# Shaping a minibinder for a bacterial YkgJ family protein

The starting design is a 70-residue minibinder that lays its first helix across a bacterial YkgJ family cysteine cluster protein, with a strand and loops touching at the sides. All structures and binding effects here are computed estimates that only experiments could confirm.

Target: MEIDDLYAMIPRVPCPPGCITCCENFGVPSRTPVEDERIKAYLKEKGMSVKEATGTRCPYVTERGCSIYPVRPFICRLYGTSPNYMCIENYRPERLLSLEEEEELLHLYYLHFSEERR

Starting design: GFEEMIINFLGKTFLAVLDKDYEDEYNPYFYFIVKDLDTGEEYPVYVLKKYNTAIDVDFEIRLQLLKKLQ

A model of the two together, with the target as the first chain:
Amino acid sequence: MEIDDLYAMIPRVPCPPGCITCCENFGVPSRTPVEDERIKAYLKEKGMSVKEATGTRCPYVTERGCSIYPVRPFICRLYGTSPNYMCIENYRPERLLSLEEEEELLHLYYLHFSEERR
Amino acid sequence: GFEEMIINFLGKTFLAVLDKDYEDEYNPYFYFIVKDLDTGEEYPVYVLKKYNTAIDVDFEIRLQLLKKLQ
């Protein structure tokens, strides 16, 4: 299973342009080595540096939104889609995932990608 | 905060409680005792302190429960 296959199983949350509410309270997001390498490659392509959080605000948040949006980690994609990870601003996909679907996604992420989190 | 959390997961209900007595400047981990409320069984869970928000802590605990219960 490729990581993009897993991401494709997660419904899109209709976030308004520039919404960063969750990013202000997620700190450094949990990510697997495969996700970390994708982020590093993306940052290098854009001429940007790798960053570390110093508090609860994600270091990649900007006034225009998430600066790594195309390569954002699994938890950042799952947020807003499922019962344990509802968007605090109440943006919702057309259909929320069930608890069983959320658990299956976490299981697939663990099984295929979560050898070490960064 | 996340000092005490109810976690409904894998058809079970867990109570995750942060052990404040484990605090040490050199220790990179939060230490939780995660109790299965149906059986009383307890699981030690260590979460890296860089995961310092309720969402990340919750997510990390669930991933570790998958590992411990497999």

Along the binder helix, Ile55, Phe59, Leu63 and Leu66 meet a largely hydrophobic target surface that includes Phe26, Phe74, Ile75, Leu106 and Tyr109. The preceding binder loop lies beside target residues Asn25 to Arg31, while binder Phe9 reaches from the first strand to target Glu103 and Leu106.

## The helix and flanking loops

Trial 1. What do L10A and K50A do in the binder's loops?

Prediction: The pair is predicted to be neutral, so the starting design remains the incumbent, the best so far. Ala10 keeps the backbone hydrogen bond to target Glu103, which needs no particular side chain. Ala50 removes a positive charge near target Arg31 but gives up a hydrogen bond to the target's Arg118 backbone.

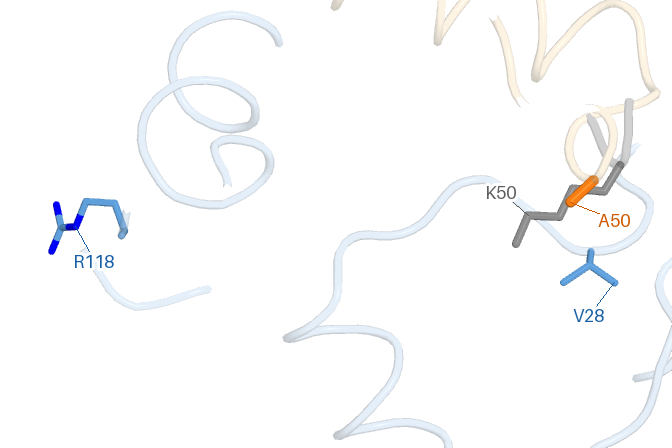
K50A near target Val28 and Arg118, with the old side chain gray, the new one orange and target residues blue. Throughout, dashed lines are the polar contacts of just the one model drawn; the text goes by what most predictions agree on, which may be fewer bonds.

Trial 2. How do Y51L in the loop and I55W in the helix fare?

Prediction: Predicted affinity is lower. Binder Tyr51 ordinarily rests against target Ser30, and Ile55 among target Phe26, Ile75, Tyr79 and Tyr85. The variant cannot be placed reliably. Tryptophan may be too bulky, though either change could be responsible.

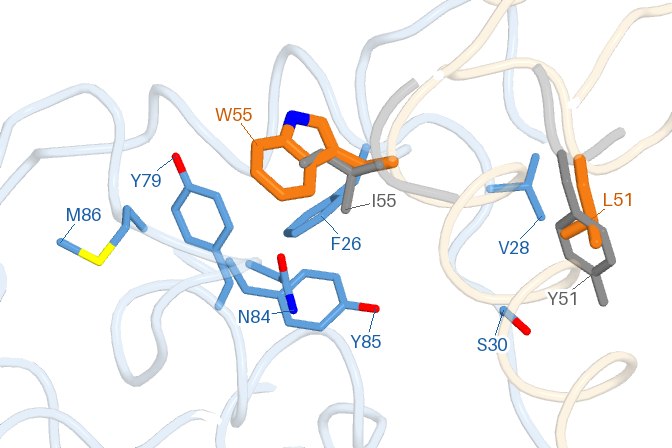
I55W and Y51L with target Phe26, Ser30, Tyr79 and Tyr85.

Trial 3. What follows from L63V in the helix?

Prediction: This change is predicted to be deleterious. Leu63 contacts target Tyr109 and Arg117, whereas the valine variant has no dependable modelled position. Valine's shorter reach and poorer fit to helices are plausible causes.

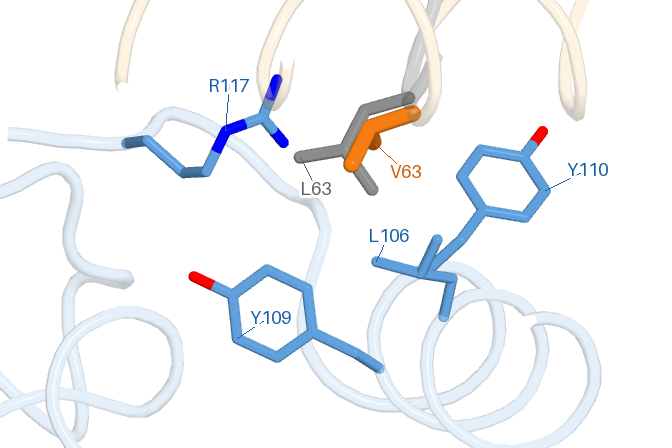
L63V beside target Leu106, Tyr109 and Arg117.

Trial 4. What about F9L in the strand with T53G in the loop?

Prediction: Together they are predicted to be harmless, and the incumbent stays. Leu9 keeps contact with target Glu103 but loses Leu106, which binder Leu63 now touches. Gly53 only grazes target Asn25 and Phe26, suggesting that threonine's packing there is dispensable.

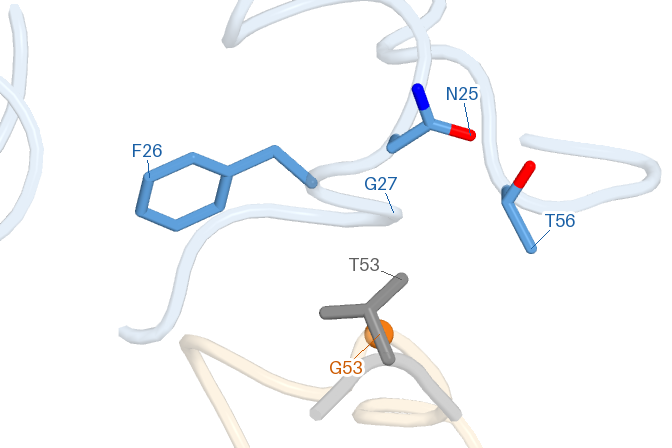
T53G beside target Asn25, Phe26 and Thr56.

Trial 5. How does the binder respond to I55P in the helix and Q70F at its end?

Prediction: It is expected to be a weaker binder. Ile55 sits in a hydrophobic patch, while Gln70 only brushes target His107 and Tyr110. The variant's placement is uncertain. Proline may cost packing or distort the backbone, but its effect is not isolated.

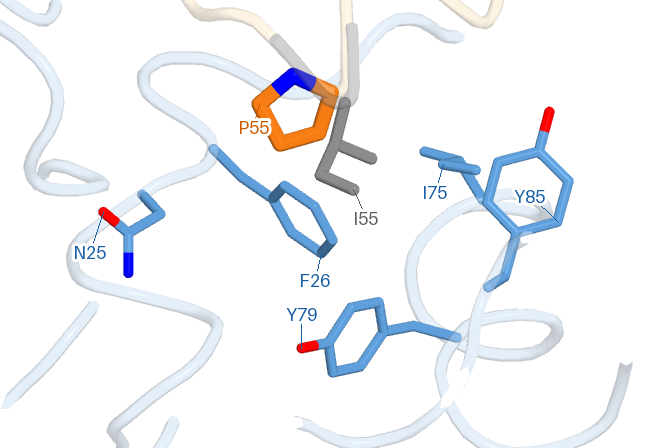
I55P among target Phe26, Ile75, Tyr79 and Tyr85.

Trial 6. What does T53L do in the loop?

Prediction: Predicted affinity is about the same, and the change is not kept. Leucine meets target Asn25, Phe26 and Thr56 just as threonine does, so a larger nonpolar group seems to add little.

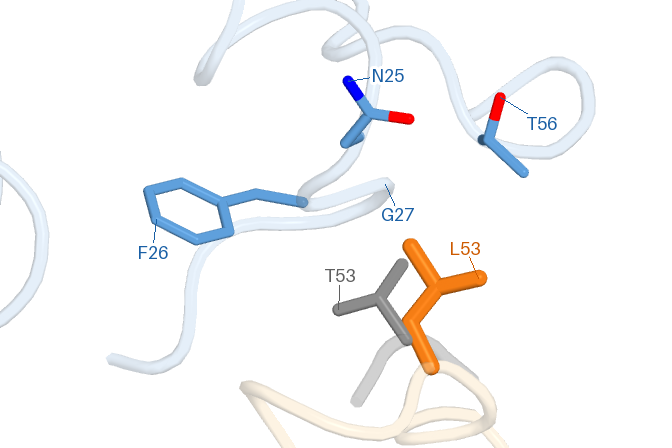
T53L with target Asn25, Phe26 and Thr56.

Trial 7. What happens when K50E reverses a loop charge?

Prediction: The change is predicted to be beneficial and enters the incumbent. Lys50 holds a positive charge near target Arg31; Glu50 forms a salt bridge with it. Turning repulsion into attraction probably outweighs the lost hydrogen bond to target Arg118. Binder Thr53 and Arg62 also gain hydrogen bonds, to the target's Phe26 backbone and Tyr85 respectively.

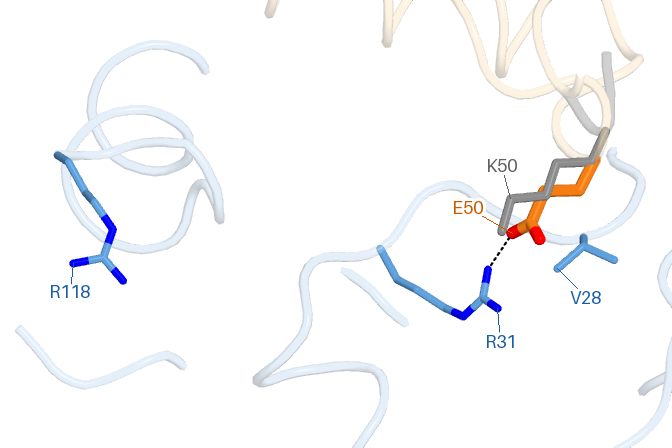
K50E near target Val28, Arg31 and Arg118.

## The strand, helix face and loop charge

Trial 8. What comes of N8Y in the strand and G11K in the adjoining loop?

Prediction: They are predicted to be neutral and are left behind. Tyr8 loses asparagine's faint contact with target Asn84, and Lys11, like glycine, only skims target Glu103. Both positions appear peripheral.

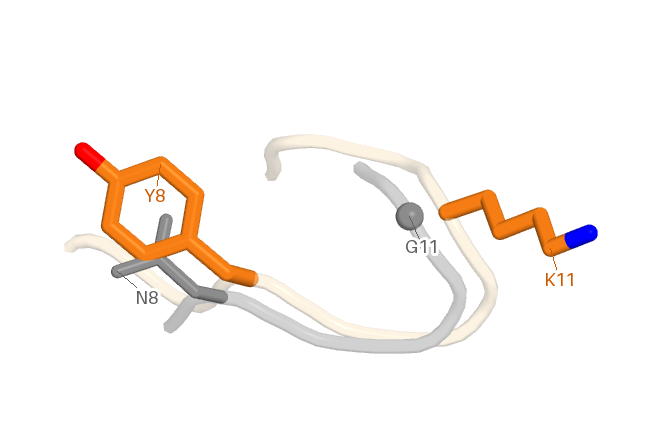
N8Y and G11K, with no target residue close enough to draw.

Trial 9. How does K67E, late in the helix, fare?

Prediction: Expected binding is about level, so the incumbent keeps Lys67. Either side chain lies against target Tyr110, probably through its nonpolar stem, which would explain the indifference to charge.

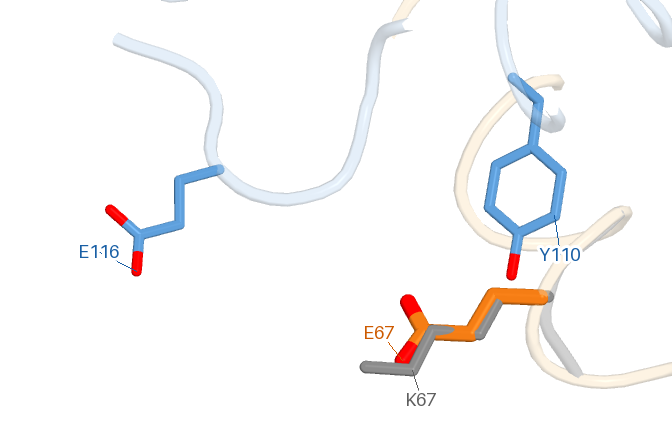
K67E beside target Tyr110 and Glu116.

Trial 10. What do F59M and L66Y do on the helix face?

Prediction: The pair is predicted to be strongly deleterious. In the incumbent, Phe59 nestles among target Ser30, Phe74, Ile75, Leu106 and Tyr109, and Leu66 meets target Leu106, His107 and Tyr110. No trustworthy arrangement emerges for the variant. Losing one ring and crowding in another could both disturb the fit.

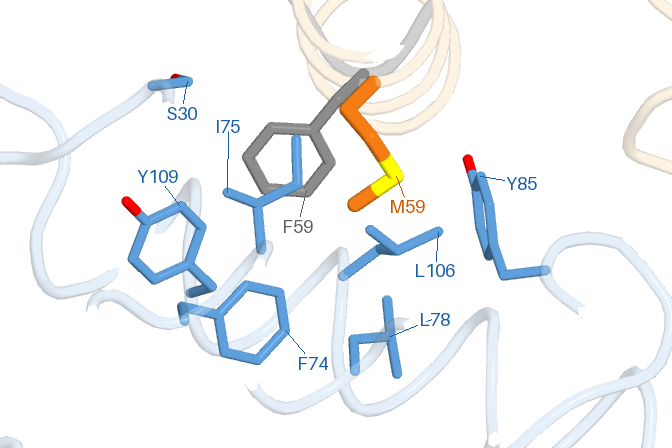
F59M among target Phe74, Ile75, Leu106 and Tyr109.

Trial 11. What is the effect of F9N in the strand?

Prediction: Predicted affinity is far lower. Phe9 lies against target Glu103 and Leu106, whereas Asn9 scarcely reaches Glu103. A new salt bridge from binder Arg62 to target Glu102 does not compensate. Since leucine is tolerated in trial 4, hydrophobicity seems to matter more than the ring.

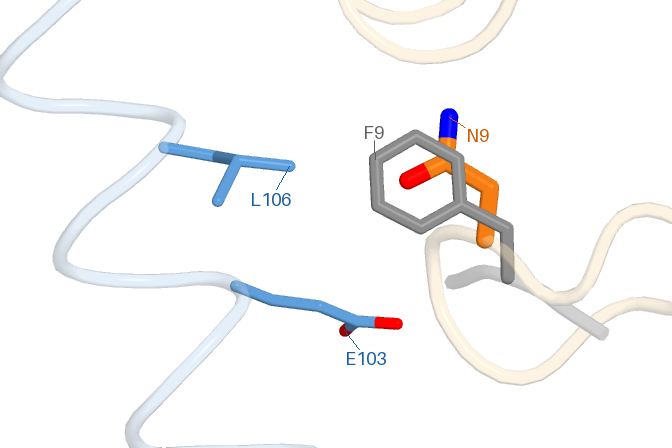
F9N beside target Glu103 and Leu106.

Trial 12. How does E50L play out in the loop?

Prediction: It is predicted to be harmful. Leucine gains contact with target Val28 but forfeits the salt bridge to Arg31. Alongside the neutral alanine variant, this suggests that glutamate contributes more than the mere removal of lysine.

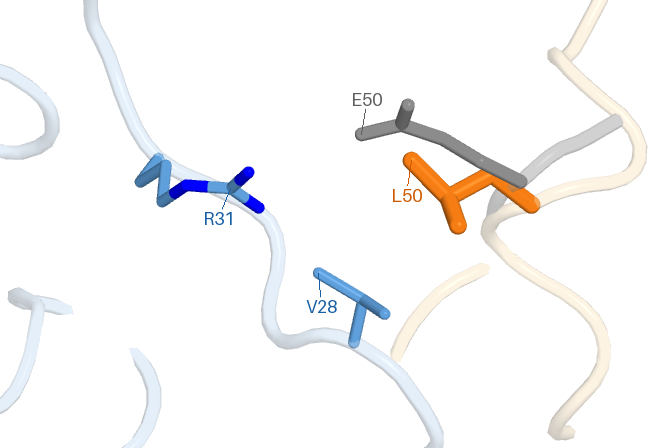
E50L with target Val28 and Arg31.

## The helix ends and neighboring positions

Trial 13. What if the helix carries both Q64N and K67E?

Prediction: This is expected to be a stronger binder and becomes the incumbent. Gln64 has no lasting target contact, but Asn64 hydrogen-bonds to target Arg118, while Glu67 stays against target Tyr110. Because K67E alone is neutral, the gain probably comes from Asn64 or from the two together.

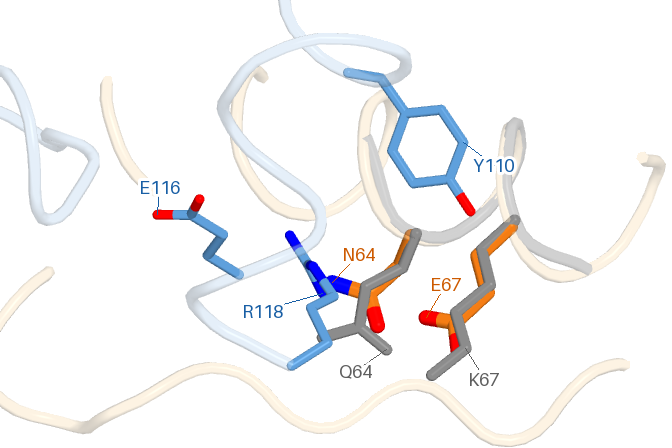
K67E and Q64N near target Tyr110, Glu116 and Arg118.

Trial 14. What do Y51E and T53Q bring to the loop?

Prediction: They are predicted to be very harmful. Glu51 loses tyrosine's contact with target Ser30. Gln53 retains target Asn25 but lets go of Thr56 and Phe26, including the backbone hydrogen bond. Binder Glu50 also loses its salt bridge, suggesting a wider loop disturbance that cannot be assigned to either change.

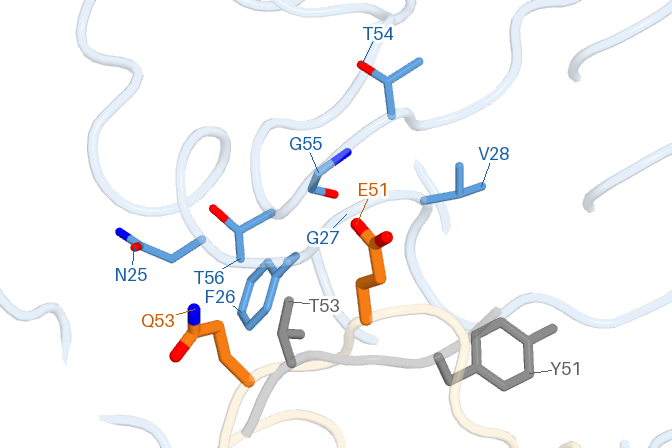
T53Q and Y51E near target Asn25, Phe26, Val28 and Thr56.

Trial 15. How does F59M fare with its helix neighbor E60N?

Prediction: Predicted affinity is lower. Met59 keeps target Phe74, Ile75 and Leu106 but loses Ser30 and Tyr109. Asn60 preserves the hydrogen bond to target Ser30 but, being uncharged, loses glutamate's salt bridge to target Arg118. Either loss could matter.

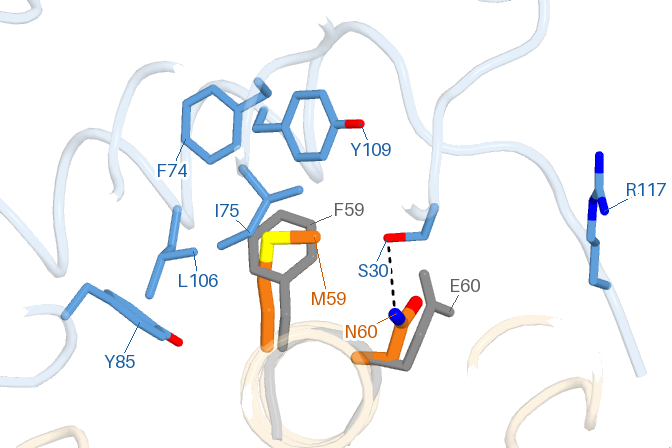
F59M and E60N with target Ser30, Phe74, Ile75 and Tyr109.

Trial 16. What does D56N do early in the helix?

Prediction: The change is predicted to be helpful and is kept. Asp56 hydrogen-bonds to the target's Ser30 backbone; Asn56 also bonds to the target backbone at Phe26 and Val28, while staying against Pro29. An amide can donate hydrogen bonds to backbone carbonyls where a carboxylate cannot, which likely explains the gain.

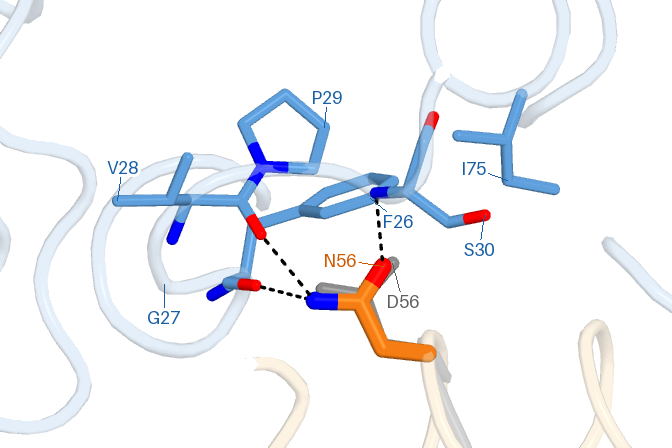
D56N beside target Phe26, Val28, Pro29 and Ser30.

## The whole interface

The best design overall carries K50E, D56N, Q64N and K67E, and its predicted affinity is far higher than the starting design's. In its confidently modelled interface, binder Glu67 reaches target Arg117 and Arg118, while Asn64 no longer shows a steady contact, leaving its role uncertain.

Final design: GFEEMIINFLGKTFLAVLDKDYEDEYNPYFYFIVKDLDTGEEYPVYVLKEYNTAINVDFEIRLNLLEKLQ

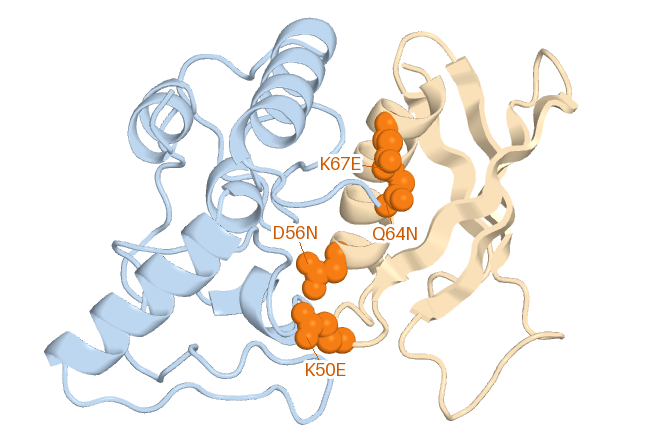
The final complex, with the target pale blue, the binder pale orange and side chains that differ from the start as orange spheres.

The predictions favor a binder with a hydrophobic helix face of Ile55, Phe59, Leu63 and Leu66, supported by a sizeable nonpolar side chain at position 9. Around this core, they favor an acid at 50 facing target Arg31, an amide at 56 for the target's loop backbone, and Asn64 paired with Glu67. Binder Tyr51 and the hydrogen-bonding Asp58, Glu60 and Arg62 complete the interface, while positions 8, 10, 11 and 53 appear to allow some variation.

They disfavor a small polar residue at binder position 9, valine at 63 and loss of the acid at 50. On the less certain evidence of paired changes, they also argue against tryptophan or proline at 55, methionine at 59 and replacing Tyr51.